# A minibinder against a Y3-like fungal protein

A histidine, the very last residue of its chain, marks one side of the binding site on the glycan binding protein Y3-like domain-containing protein from Monilinia vaccinii-corymbosi. The site also takes in strands, loops and part of a helix. Nothing here has been tested at the bench: the structures and all changes in binding are computed.

Target sequence, possibly one domain of the protein: MKLFNLSIFTVLSLTSSTAHADCFTTGYVGVPSLAYNQIEKICGEDLAGNLAINLSKGKCLPLQSFHYDFTIYNLKKGQNSLSVGDCVAYMKKQIACSRGGDTSYSNIGWRFVADPNAGDCLH

Starting minibinder, 94 residues: VNIFLRPRFSGDIELPPGMTLRQAADRAAARFLRRVLGLNPSDYTVESRRERIRGVYYYYYRYRSRSGRIVEFRVRATRYRDGRGRNLVRYEVQ

Computed backbone of the complex, before any changes:
């Protein structure tokens, strides 16, 4: 019996499953392609970097008829650093949810939220 | 122009099922930025944290624009129920 082959496939399956976002089941339906075009800039300019304990960091992206609210939360019991690459990769998983997503990743100590809402950033 | 570092601004936000005290405070902060300071929140990155002081929740906000303008304030937010049984948040910007 080749346990290694089963383990390899199981790890790939678990990685795919754990990479899934917790999608909002209600709320405004966003347009992922519009957010994808901007998320590298938002992560590079606004969200990535160091964040002290108990802090969150956010940016509102205005689009033509609606907006996205992007938020990261430091879940670590100390300072945590978020690379631009990780910010983009994990936030894209939330954006891929049609109504946005809100997912905590305890293994890296970050929570990512992408939340499309009607109107401009000023509600 | 930084006109109002600590103007008195207060109000109420209805708290529907699923909305947290934090989310209500964030809305109060954005309202303050727009309505009192005349600033567009979309031009800013916001950093925030919560503290509980003597049983009261305070949310501290630092808004930073691309030009380096910084606006800081805190929001005191308190849950209550009105005479019609609605769940609300009373907020005060300080």
């Amino acid at each position: 019996m080749k346990l290694f082959n089963l383990s390899i496939f199981t790890v790939l399956s678990l990685t795919s499953s754990t990479a899934h976002a917790d999608c909002f089941t209600t709320g405004y339906v966003g347009v992922p392609s519009l957010a994808y075009n901007q998320i590298e800039k938002i992560c590079g300019e606004d969200l990535a970097g160091n964040l002290a304990i108990n802090l969150s960091k956010g940016k509102c992206l205005p689009l033509q008829s609606f907006h996205y609210d992007f938020t990261i939360y430091n879940l670590k019991k100390g300072q945590n650093s978020l690379s631009v690459g990780d910010c983009v990769a994990y936030m894209k998983k939330q954006i891929a949810c049609s109504r946005g997503g809100d997912t905590s990743y305890s293994n890296i100590g970050w929570r990512f939220v992408a939340d499309p809402n009607a109107g401009d950033c000023l509600h | 122009v930084n006109i109002f570092l600590r103007p008195r601004f207060s109000g109420d936000i209805e708290l529907p099922p699923g909305m947290t005290l934090r989310q209500a405070a964030d809305r109060a902060a954005a309202r303050f930025l727009r309505r009192v300071l005349g600033l567009n929140p979309s031009d800013y990155t916001v950093e925030s944290r919560r503290e509980r002081i003597r049983g009261v929740y305070y949310y501290y906000y630092r808004y930073r624009s691309r030009s380096g303008r910084i606006v800081e304030f805190r929001v005191r937010a308190t849950r209550y129920r009105d005479g019609r049984g609605r769940n609300l948040v009373r907020y005060e910007v300080q």

The binder meets the target with its first helix, its second strand and nearby loops. Each mutant is built from and compared with the template, the best design up to that point. Swaps are always in the binder.

## The helix, loops and strand edge

Q: What comes of swapping R to L at position 27, in the helix, and R to M at position 66, in a loop?

A: The mutant is predicted to bind far more weakly. In the template, R27 grazes the target's H123, while R66 forms a salt bridge with the target's E45 and lies near its like-charged K41. Both swaps remove a positive charge, but the mutant cannot be placed reliably, so neither can be singled out.

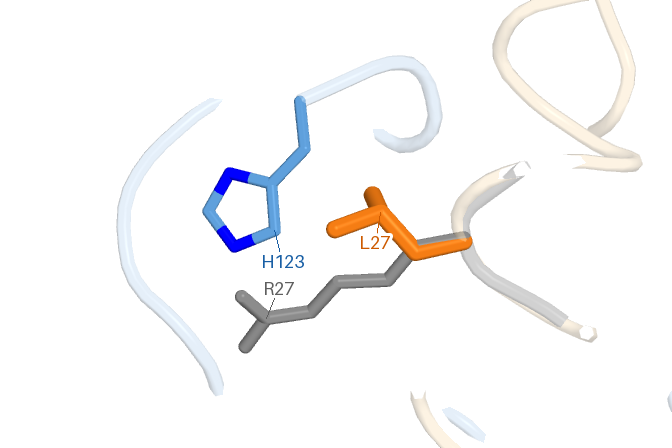
R to L at position 27 near the target's H123, overlaid on the template's pose, with the old side chain gray, the new one orange and target residues blue. The close-ups each come from a single predicted structure, whose polar contacts are dashed; a bond that most other predictions lack is treated as absent in the text.

Q: How does the binder respond to the loop swaps P to Y at position 41 and D to W at position 43?

A: Computed binding goes down sharply. P41 rests against the target's L122, and D43 brushes its K59. No dependable pose emerges for the mutant. Two large aromatic rings may crowd this loop, and losing proline may loosen its shape.

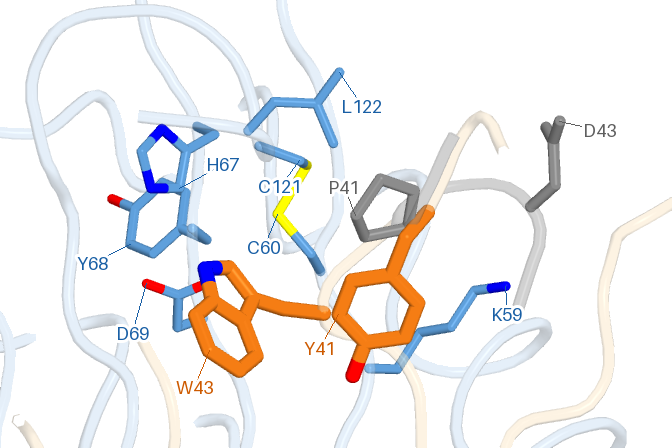
P to Y at position 41 and D to W at position 43, overlaid on the template's pose, with target residues including K59, C121 and L122.

Q: What about S to A at position 48, in the strand, with R to T at position 66?

A: The modelled interaction gets stronger, and this mutant becomes the template. A48 keeps the main-chain pairing with the target's S56, and a hydrogen bond from its backbone replaces the one from the serine hydroxyl. T66 gives up the salt bridge to the target's E45 but also escapes its K41. Elsewhere, binder R34 gains a salt bridge with the target's D120, and P41 leaves the target's L122. Either swap could account for the gain.

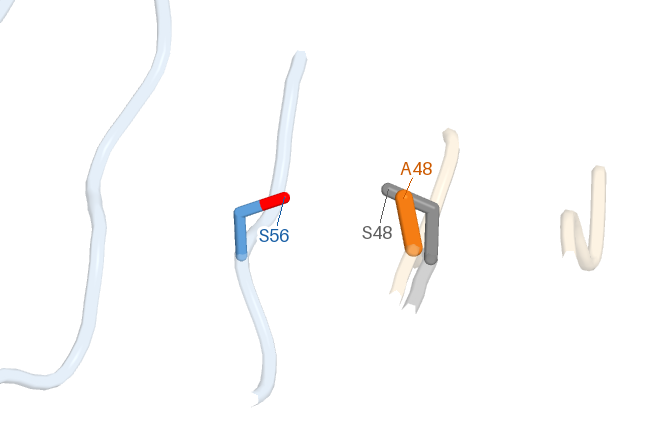
S to A at position 48, beside the target's S56.

Q: What follows from the helix swaps R to K at position 22 and R to Y at position 27?

A: The pair is computed to be highly unfavorable. R22 hydrogen-bonds to the target's S56 and leans on its Y73, while R27 now lies against its H123. Arginine's flat tip suits contact with rings, which may matter, but the mutant's placement is too uncertain to show what is lost.

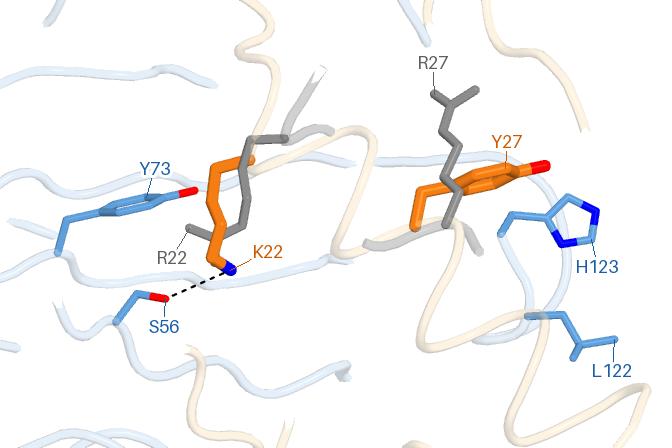
R to K at position 22 and R to Y at position 27, with the target's S56, Y73, L122 and H123.

Q: What does R to K at position 27 do alone?

A: Computed binding goes down. R27 sits against the target's H123, whereas K27 makes no lasting contact. Since the charge is unchanged, arginine's reach and flat guanidinium group probably matter here.

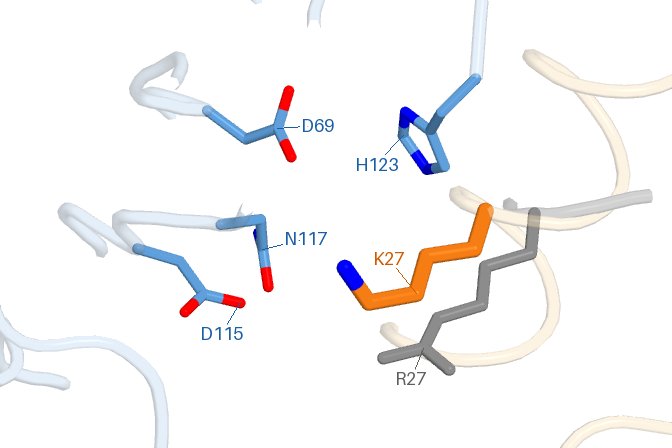
R to K at position 27, with the target's D69, D115, N117 and H123.

Q: How does R to M at position 27 fare with D to E at position 43?

A: Together they are predicted to be very harmful. The template has R27 against the target's H123 and D43 just reaching its K59; the mutant finds no trustworthy pose. Methionine is long but lacks a guanidinium group, a plausible cause, though the longer acid may contribute.

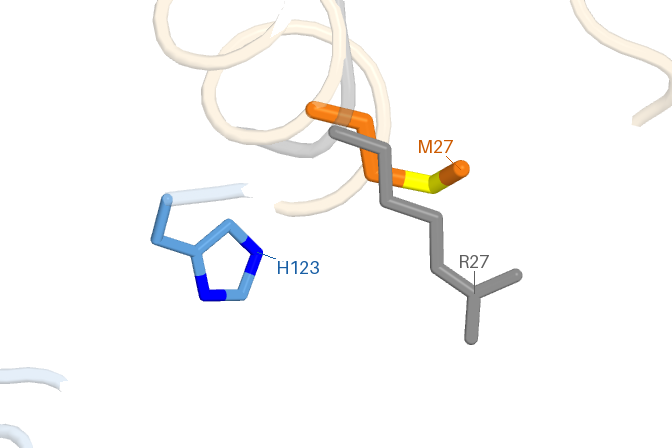
R to M at position 27, with the target's H123.

Q: What happens with R to E at position 22?

A: This mutant is predicted to bind more tightly and takes over as the template. E22 loses arginine's hydrogen bond to the target's S56, stays against its Y73, and gains a salt bridge with its R111. An acid likely suits the neighborhood of that target arginine better than another positive charge does.

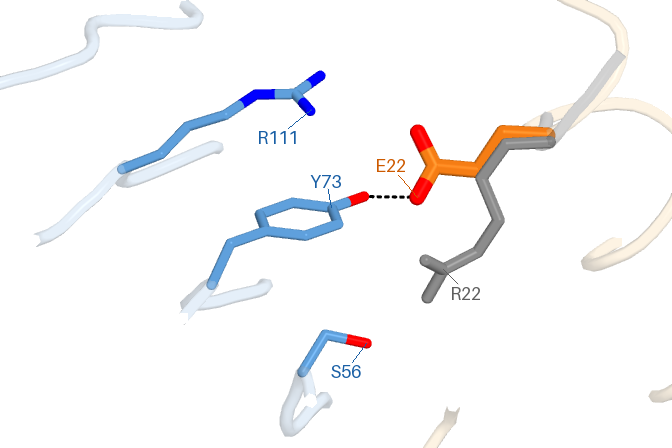
R to E at position 22, with the target's S56, Y73 and R111.

## Around the target's tail

Q: What is the effect of A to L at position 30, in the helix, and S to A at position 42, in a loop?

A: The modelled interaction gets much weaker. A30 skims the target's C121, while L30 presses against its H123. Like the serine, A42 makes a backbone hydrogen bond to the target's K59 and nestles against its P62 and C121. These contacts do not explain the drop, though leucine may be too bulky here.

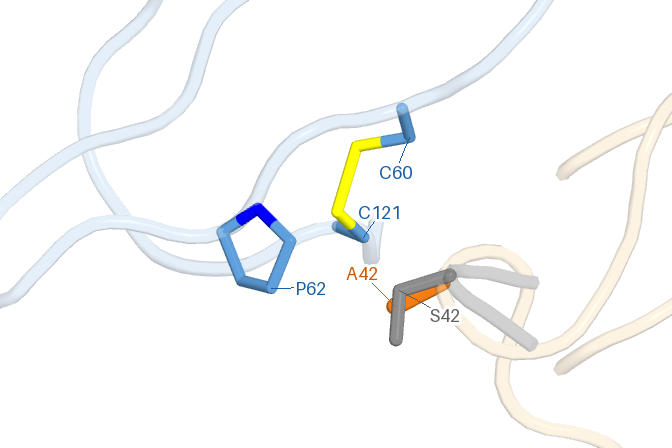
S to A at position 42, with the target's C60, P62 and C121.

Q: Where do R to E at position 27 and R to L at position 31, a helical turn apart, lead?

A: Computed binding falls steeply. In this template, R27 lightly meets the target's N117 and H123, and R31 grazes its L122. The mutant has no reliable placement. Removing two positive charges and adding an acid may suit the target's acidic chain end poorly.

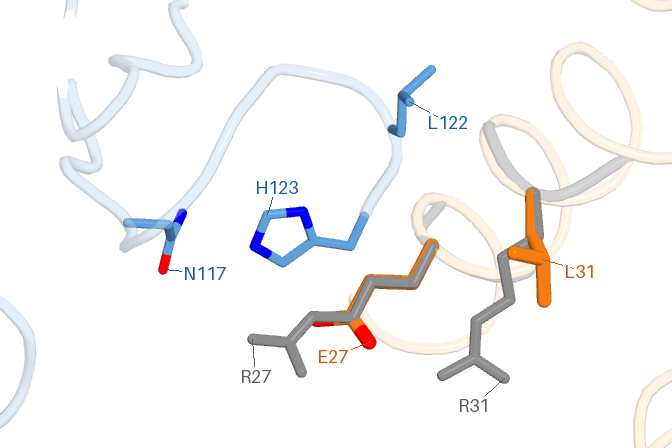
R to E at position 27 and R to L at position 31, overlaid on the template's pose, with the target's N117, L122 and H123.

Q: And R to I at position 31 with P to W at position 41?

A: The mutant is predicted to bind much more weakly. R31 only brushes the target's L122, and P41 now rests on its C121. With no convincing pose for the mutant the cause stays open, although an aromatic ring in place of this proline again accompanies a large loss.

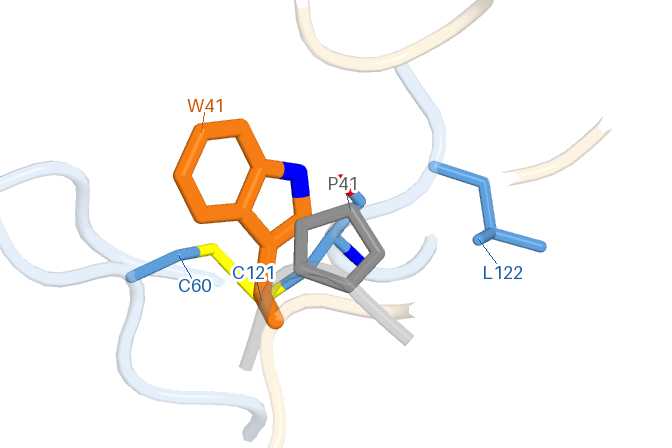
P to W at position 41, overlaid on the template's pose, with the target's C60, C121 and L122.

## The paired strands and neighboring helix

Q: What results from D to A at position 26, in the helix, and V to I at position 46, in the strand?

A: The pair is computed to be favorable and joins the template. Position 26 has no persistent target contact before or after. Like valine, I46 pairs its backbone with the target's G58 and lies over it. Binder E22 loses its salt bridge to the target's R111. The contacts leave the gain unexplained; isoleucine may fill more of the space above glycine, or alanine may steady the helix.

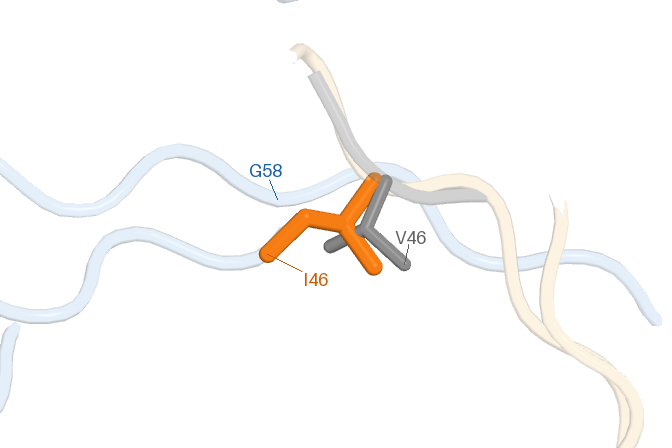
V to I at position 46, with the target's G58.

Q: How do I to V at position 46 and A to S at position 48 compare with the template?

A: The modelled interaction gets weaker. V46 retains the pairing and packing with the target's G58, and S48 adds a side-chain hydrogen bond to its S56 while keeping the backbone bonds. An extra hydrogen bond thus guarantees nothing, perhaps because a hydroxyl must give up water to form it. The smaller side chain at 46 could equally be responsible.

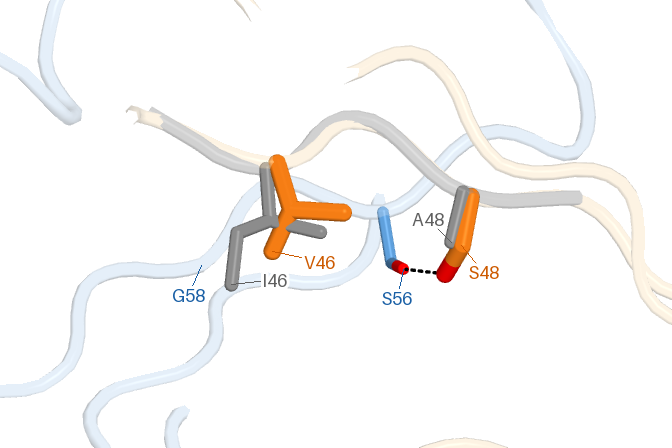
A to S at position 48 and I to V at position 46, with the target's S56 and G58.

Q: What do E to V at position 47, in the strand, and T to R at position 66 bring?

A: Computed binding goes up, and both swaps enter the template. E47 lies against the target's L55; V47 reaches both L55 and K57. Valine favors strands and plausibly suits the leucine and the lysine's hydrocarbon stem. Where T66 had no stable contact, R66 restores the salt bridge to the target's E45. A48 loses its additional backbone bond to the target's S56. The credit cannot be divided between the swaps.

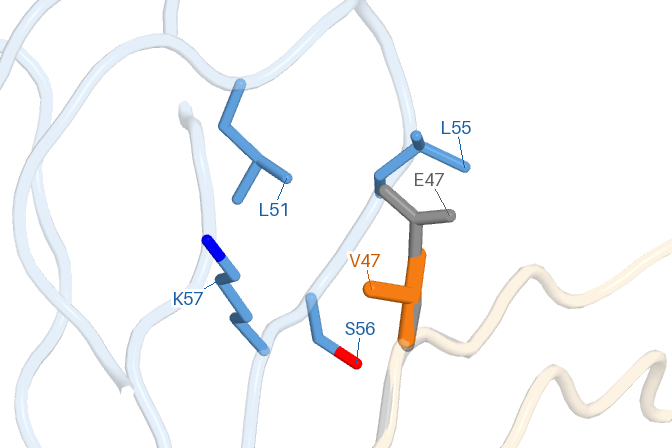
E to V at position 47, with the target's L51, L55, S56 and K57.

Q: What happens on swapping A to Q at position 30 and V to E at position 47?

A: The combination is predicted to be severely harmful. E47 stays against the target's K57 but loses its L55. A30 grazes the target's C121, L122 and H123, and Q30 makes similarly faint contact with D69, C121 and H123. Lost nonpolar packing may contribute, as may the larger residue at 30.

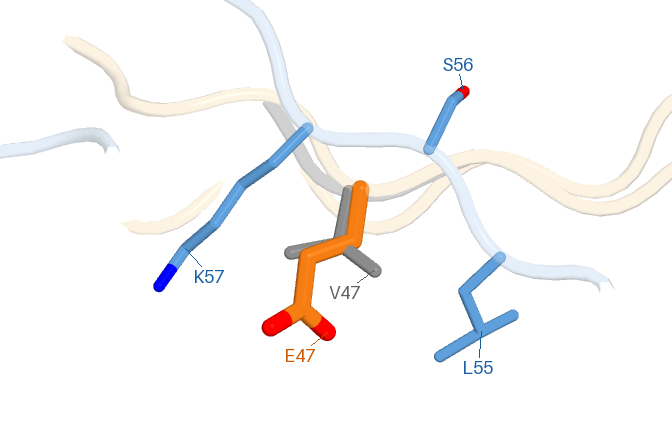
V to E at position 47, with the target's L55, S56 and K57.

Q: What does A to T at position 48 change?

A: The swap is predicted to be harmless, with no clear gain, so alanine stays. Both residues pair with the target's S56 through the main chain, which suggests that the backbone does the main work here.

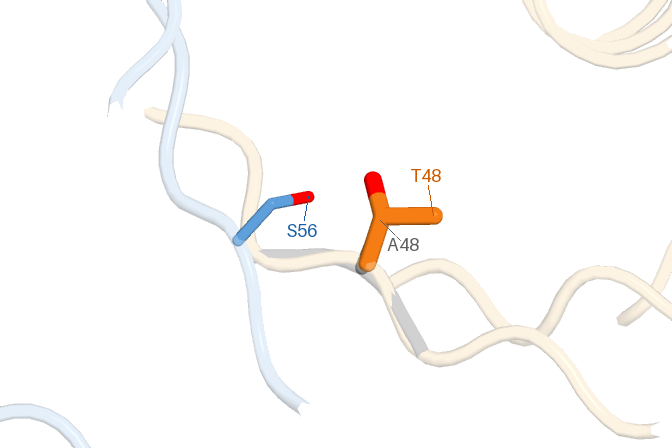
A to T at position 48, with the target's S56.

Q: How do the helix swaps Q to I at position 23 and R to H at position 31 turn out?

A: They are computed to be strongly unfavorable. Q23 just reaches the target's D115, while I23 keeps no regular contact. H31 brushes the target's L122 as arginine does. Such small contact changes do not account for so large a loss.

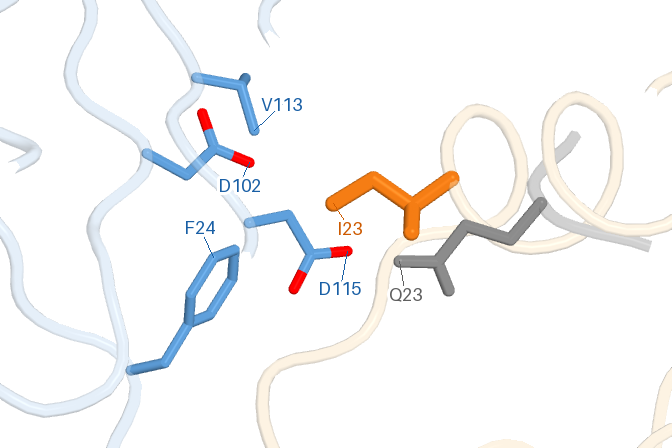
Q to I at position 23, with the target's F24, D102, V113 and D115.

Q: What is the outcome of E to A at position 22 with R to L at position 31?

A: The mutant is predicted to bind more weakly. E22 hydrogen-bonds to the target's Y73 and lies against it, whereas A22 loses touch with the target. L31 settles more fully against the target's L122 than arginine does. That packing may fail to offset the lost tyrosine contact, or losing R31 may carry its own cost.

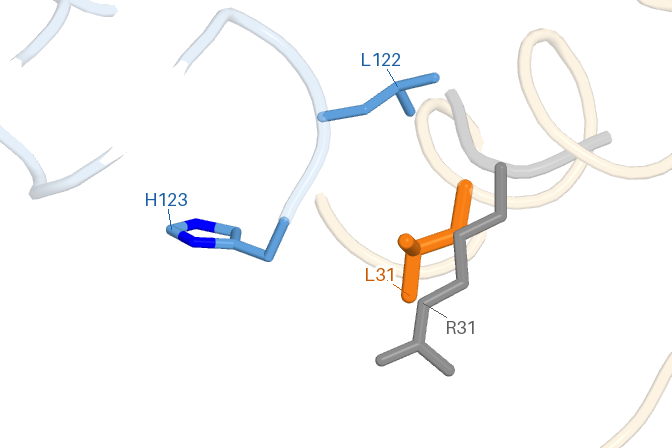
R to L at position 31, with the target's L122 and H123.

## What this target wants

The best design overall is the last template: VNIFLRPRFSGDIELPPGMTLEQAAARAAARFLRRVLGLNPSDYTIVARRERIRGVYYYYYRYRSRSGRIVEFRVRATRYRDGRGRNLVRYEVQ

It differs from the start by E22, A26, I46, V47 and A48. It is predicted to bind far more tightly, and its interface is modelled with confidence.

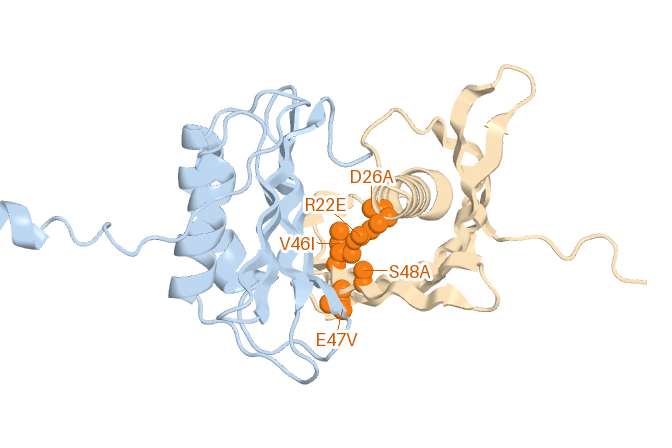
The final complex, with the target pale blue, the binder pale orange and side chains that differ from the start as orange spheres.

The predictions favor a binder strand paired with the target's backbone at G58 and S56. Branched nonpolar side chains suit it: I46 over the target's G58, and V47 against its L55 and K57. Alanine or threonine serves at 48. Alongside, binder T45 hydrogen-bonds to the target's D46, R49 lies against its L55, S42 holds its K59, P62 and C121, and R66 bridges to its E45, though none of these is tested alone.

On the helix, single swaps give the firmest evidence. The predictions favor glutamate over arginine at 22, beside the target's Y73, and arginine over lysine at 27, beside its H123. Binder R34 adds packing against the target's L122.

The predictions argue against replacing R27 at all. They also caution against enlarging A30, replacing R31 or putting an aromatic ring at 41, although these changes always come with a second swap and their individual costs remain uncertain.